Engineer: The target is a bacterial tetracyclin repressor-like C-terminal domain-containing protein.

Target sequence: MAQGDPSQDAYAFLVQTCEQAIASGRFRPELQDPHEVAQILWSSRHGLVSLRIAKEHDDWVQWRDVQATATRLQDVMFTGLLRRGRASLGLT

Starting minibinder: MTAEEVAEIAEKLQNASAEELAEIVEEFSEKLQELAEGSPEEYYENQPLLSFALVAGLLSILKEEEEE

Analyst: All structures and outcomes here are computed predictions, not measurements, and real binding may differ.

Engineer: The first variant makes the binder replacements L35H and L58I. L35, in helix 2, grazes target V49 and I53, while L58, in helix 3, rests on target T17, F27 and F78. What happens?

Analyst: Predicted binding is about the same, so the starting design remains the running best. H35 has no steady target contact, and I58 keeps T17 and F78 but loses F27. A similarly sized hydrophobic side chain seems adequate at 58.

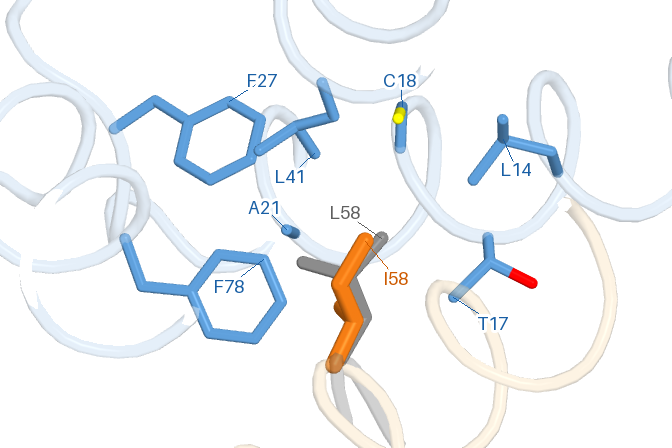
Binder L58I, with the old side chain gray, the new one orange and target residues, including T17, F27 and F78, blue. Each close-up shows one of several predicted models, with close polar atoms joined by dashes; the discussion ignores those that don't recur across predictions.

Engineer: What about L13Y in helix 1, where the leucine lies against target F13?

Analyst: Predicted binding is weaker. Tyrosine still meets F13, so the contacts don't explain the drop. Its larger ring and polar hydroxyl may fit less comfortably than leucine.

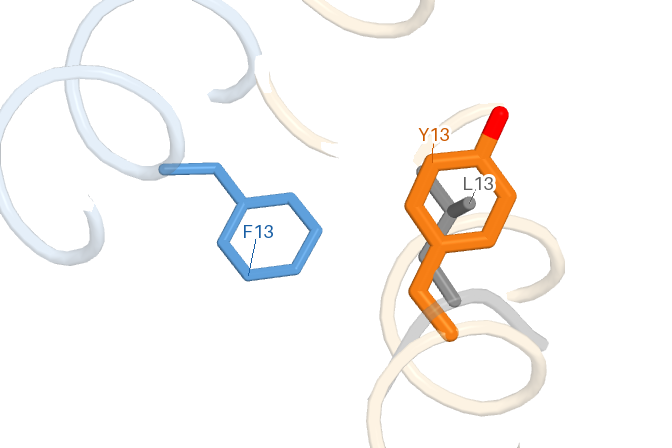
Binder L13Y beside target F13.

Engineer: Binder I61, in helix 3, touches target F78. How does I61F fare?

Analyst: The calculation is indifferent, and isoleucine stays. F61 leaves F78 for target R26 and L82, with a backbone hydrogen bond to R26. The gains and the loss may cancel.

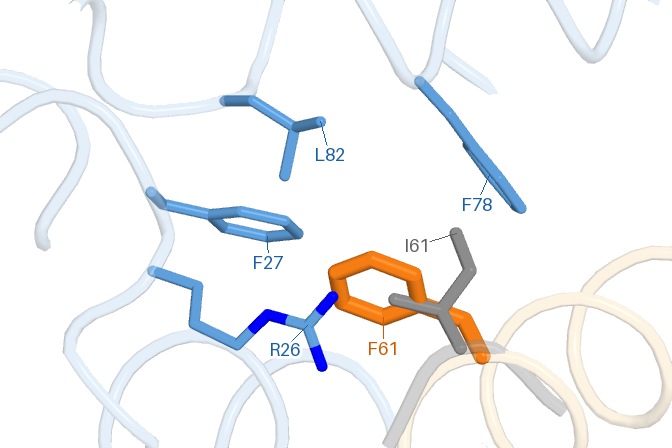
Binder I61F among target R26, F27, F78 and L82.

Engineer: And L54F with E65Q, both in helix 3? L54 sits among target L14, L41, W42 and R45, and E65 leans on target R26.

Analyst: The pair is disfavored by the calculation. F54 trades L14 and W42 for target Q74, M77 and F78, while Q65 adds a hydrogen bond to R26. The ring may be too bulky for leucine's niche, though neither replacement is tested alone.

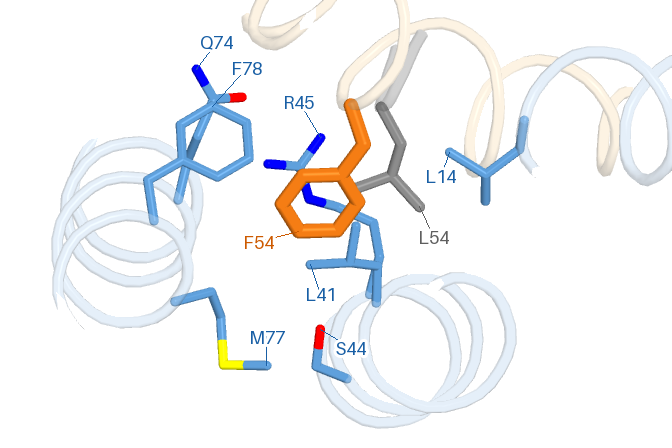
Binder L54F near target L41, R45, Q74, M77 and F78.

Engineer: Next are F52L and L59K in helix 3. F52 contacts target A10 and F13, and L59 contacts target T17.

Analyst: Predicted binding is stronger, and this variant becomes the running best. L52 keeps target A10, while K59 lies against F13. Binder V6 also gains target D9 and A10, and binder P48 gains target S7. A smaller residue at 52 may let the helices settle while lysine's carbon chain covers the aromatic ring, but the credit belongs to the pair.

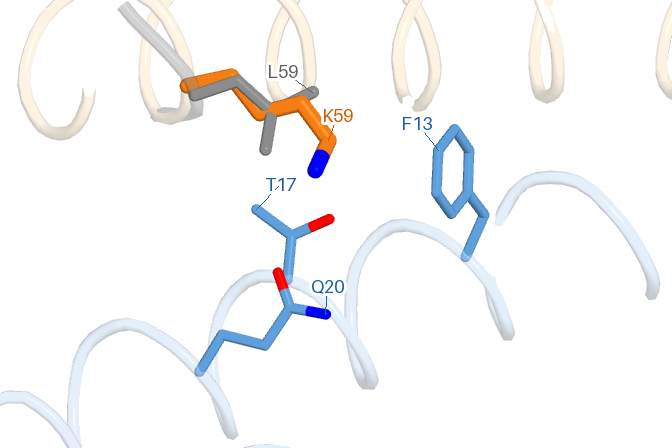
Binder L59K with target F13, T17 and Q20.

Engineer: What of A10K with E65L? Binder A10, in helix 1, touches target F13. E65 rests on target R26 and forms a salt bridge with target R86.

Analyst: The calculation favors this variant, so both replacements carry forward. K10 stays on F13. L65 gives up the salt bridge but lies along R26 and hydrogen-bonds to it through the binder backbone. Better nonpolar coverage at either site could be responsible.

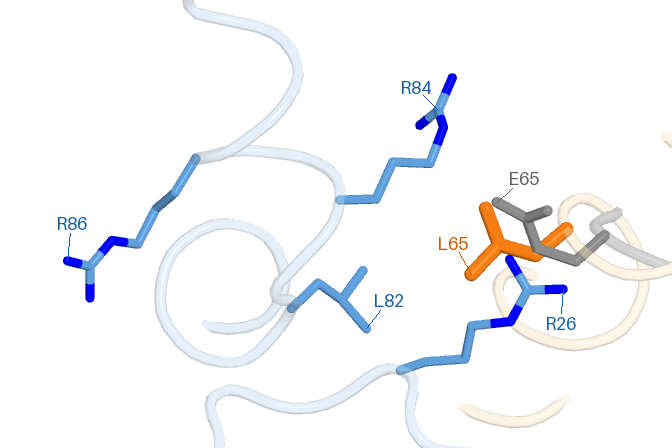
Binder E65L near target R26, L82 and R86.

Engineer: Binder P40, at the start of helix 3, sits on target I53. Does P40S matter?

Analyst: Predicted binding hardly moves, and proline stays. Serine only brushes I53, which suggests that this contact contributes little.

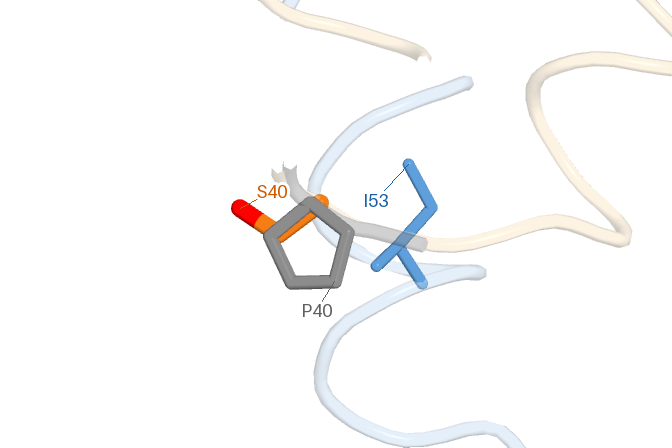
Binder P40S beside target I53.

Engineer: How about V55P, midway along helix 3, where valine meets target F13, L14 and T17?

Analyst: Predicted binding is far weaker. Proline touches the same residues, but binder Q47 loses its hydrogen bond to target H46, and binder L50 leaves target W42. Proline lacks the amide hydrogen a helix needs, so it probably distorts the main binding helix.

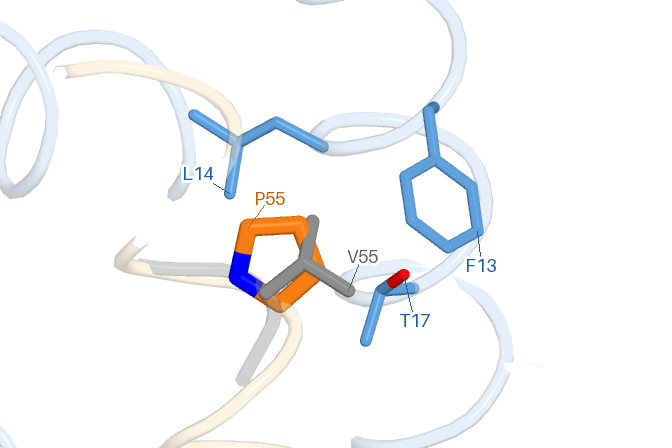
Binder V55P facing target F13, L14 and T17.

Engineer: Back at binder L13, which rests on target F13, what does L13R do?

Analyst: It is strongly disfavored by the calculation. Arginine still reaches F13, so contacts alone give no clear reason. Together with the tyrosine result, this suggests a site suited to a compact nonpolar side chain, where charge is especially costly.

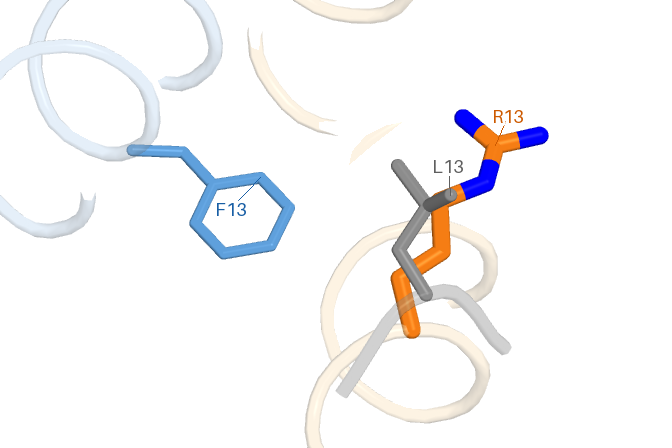
Binder L13R beside target F13.

Engineer: E68, in the binder's tail, skims target R26. What comes of E68F?

Analyst: Predicted binding is essentially unchanged, and the running best stands. The ring finds no lasting partner on the target, perhaps because the chain end is too mobile.

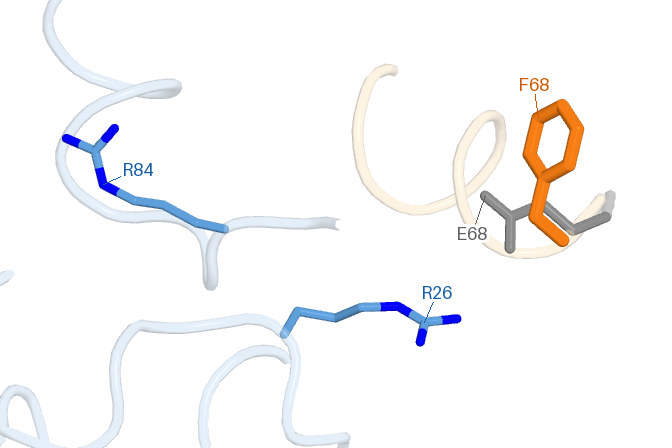
Binder E68F with target R26 and R84.

Engineer: Now L52M with L58Y. Here L52 touches target A10 and F13, and L58 nestles among target T17, C18, A21, F27 and F78.

Analyst: This variant has weaker predicted binding. M52 keeps the same partners, whereas Y58 retains only F78. Since the variant with isoleucine at 58 holds level, tyrosine may be too large or polar for this pocket, although methionine could share the blame.

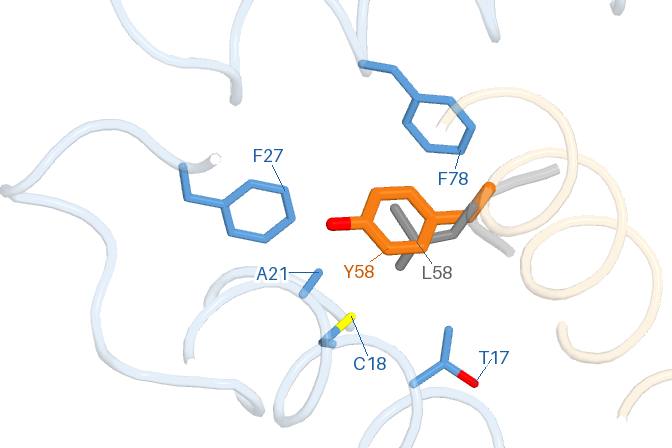
Binder L58Y with target T17, C18, A21, F27 and F78.

Engineer: And E66D, near the end of helix 3, where glutamate only grazes target R26?

Analyst: The calculation shows no preference, so E66 stays. Aspartate forms a salt bridge with R26, but water competes for charges at an interface's edge, which may limit the benefit.

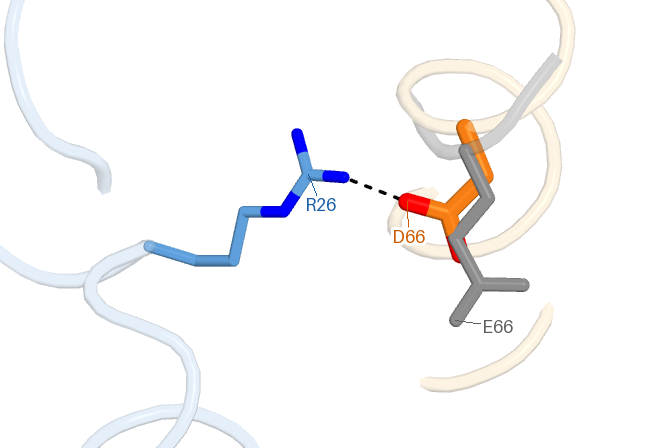
Binder E66D beside target R26.

Engineer: What does I61F do in the running best, where I61 now makes only a glancing contact with target L82?

Analyst: Predicted binding is stronger, and F61 is kept. The ring lies against both target F78 and L82, and binder Q33 regains a hydrogen bond to target Q67. In the starting design this replacement swaps one contact for others. Here it appears to fill a nonpolar gap, so its value seems to depend on the earlier replacements.

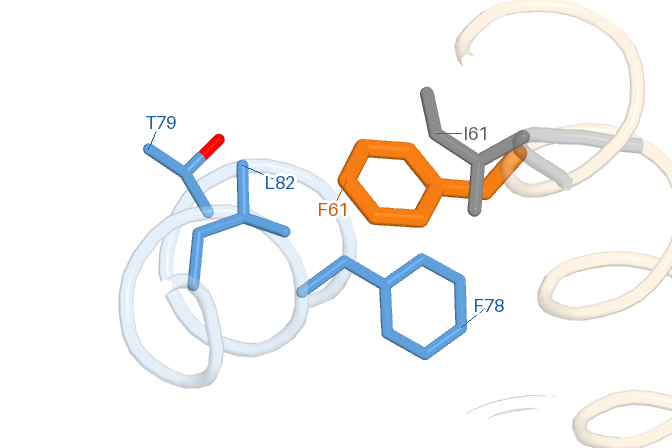
Binder I61F with target F78, T79 and L82.

Engineer: Consider P48A with L54I. P48, in helix 3, touches target P6 and S7, and L54 contacts target L14, L41, W42 and R45.

Analyst: Predicted binding stays level, and neither is adopted. A48 keeps only P6, while I54 preserves all of leucine's partners. That fits a niche at 54 sized for a branched aliphatic side chain.

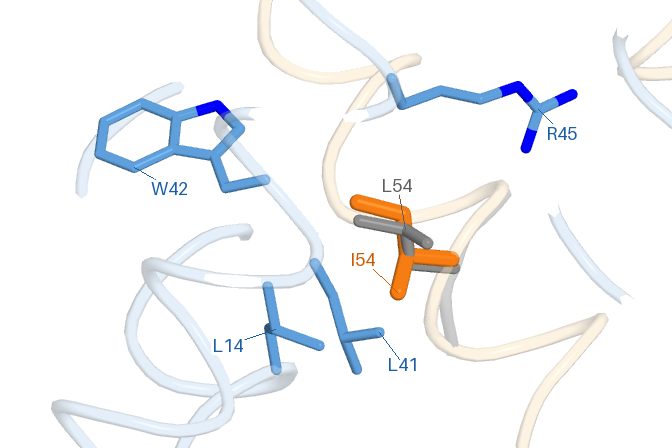
Binder L54I among target L14, L41, W42 and R45.

Engineer: How do A3M and S51L fare? A3, in helix 1, touches target G4, and S51, in helix 3, touches target A10 and L14.

Analyst: The calculation is neutral, leaving the running best in place. M3 spreads over target G4, D5, P6 and D9, and L51 meets target A10, Y11 and W42. However, position 51 loses L14 and binder L50 loses W42, so contact may be redistributed with no net benefit.

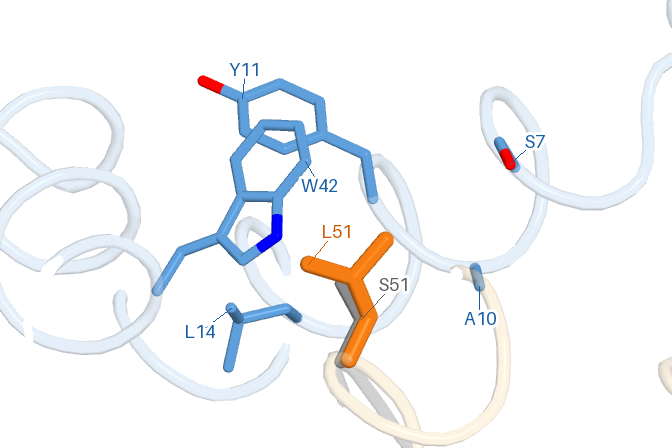
Binder S51L near target A10, Y11, L14 and W42.

Engineer: And M1Y with S51E? M1, at the binder's tip, brushes target P6, and S51 lies on target A10 and L14.

Analyst: Predicted binding weakens. Y1 still only brushes P6, while E51 keeps serine's partners and adds target W42. A charge in these nonpolar surroundings is the likelier cause, given that leucine seems tolerated there, but the two replacements aren't separated.

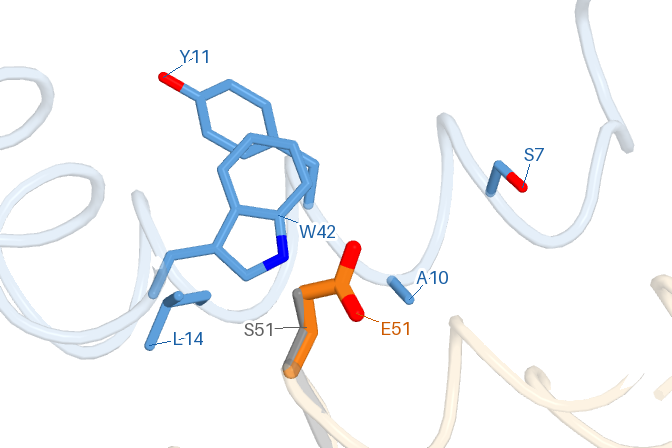
Binder S51E near target A10, L14 and W42.

Engineer: What about Q14D with Y43F? Q14, in helix 1, touches target F13. Y43, in helix 3, rests on target H46, V49 and I53 and hydrogen-bonds to H46.

Analyst: There is little change in predicted binding, and neither is kept. D14 still touches F13. F43 loses the hydrogen bond but retains the packing and adds target S50, suggesting that the ring matters more than the hydroxyl.

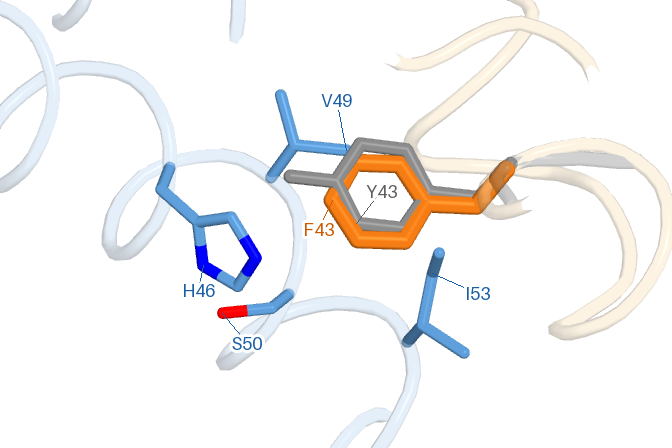
Binder Y43F with target H46, V49, S50 and I53.

Engineer: Which design comes out best overall?

Analyst: The one carrying A10K, F52L, L59K, I61F and E65L. Its predicted binding is far stronger than the starting design's, and its interface is modelled with confidence.

Final sequence: MTAEEVAEIKEKLQNASAEELAEIVEEFSEKLQELAEGSPEEYYENQPLLSLALVAGLKSFLKELEEE

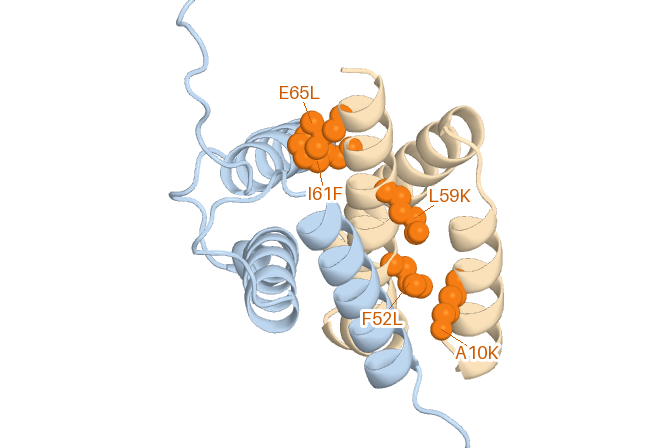
The final complex, with the target pale blue, the binder pale orange and side chains that differ from the start as orange spheres.

Engineer: So what does this target want from a binder?

Analyst: The predictions favor an unbroken helix 3 with a largely nonpolar face. Binder L50, L54, V55 and L58 cover the target surface around L14, T17, W42 and F78, and medium aliphatic side chains suit 54 and 58. An aromatic ring at binder 43 covers target H46, V49 and I53. Another at 61 is favored where it can reach both target F78 and L82.

Around target F13, the calculation favors leucine at binder 13. It also favors lysines at binder 59 and 10, though only as tested, paired with leucines at 52 and 65 respectively.

The predictions argue against proline at binder 55 and tyrosine or arginine at 13. Less certainly, because these come in pairs, they disfavor phenylalanine at 54, tyrosine at 58 and glutamate at 51. An extra salt bridge or aromatic ring at the binder's tail brings no predicted gain.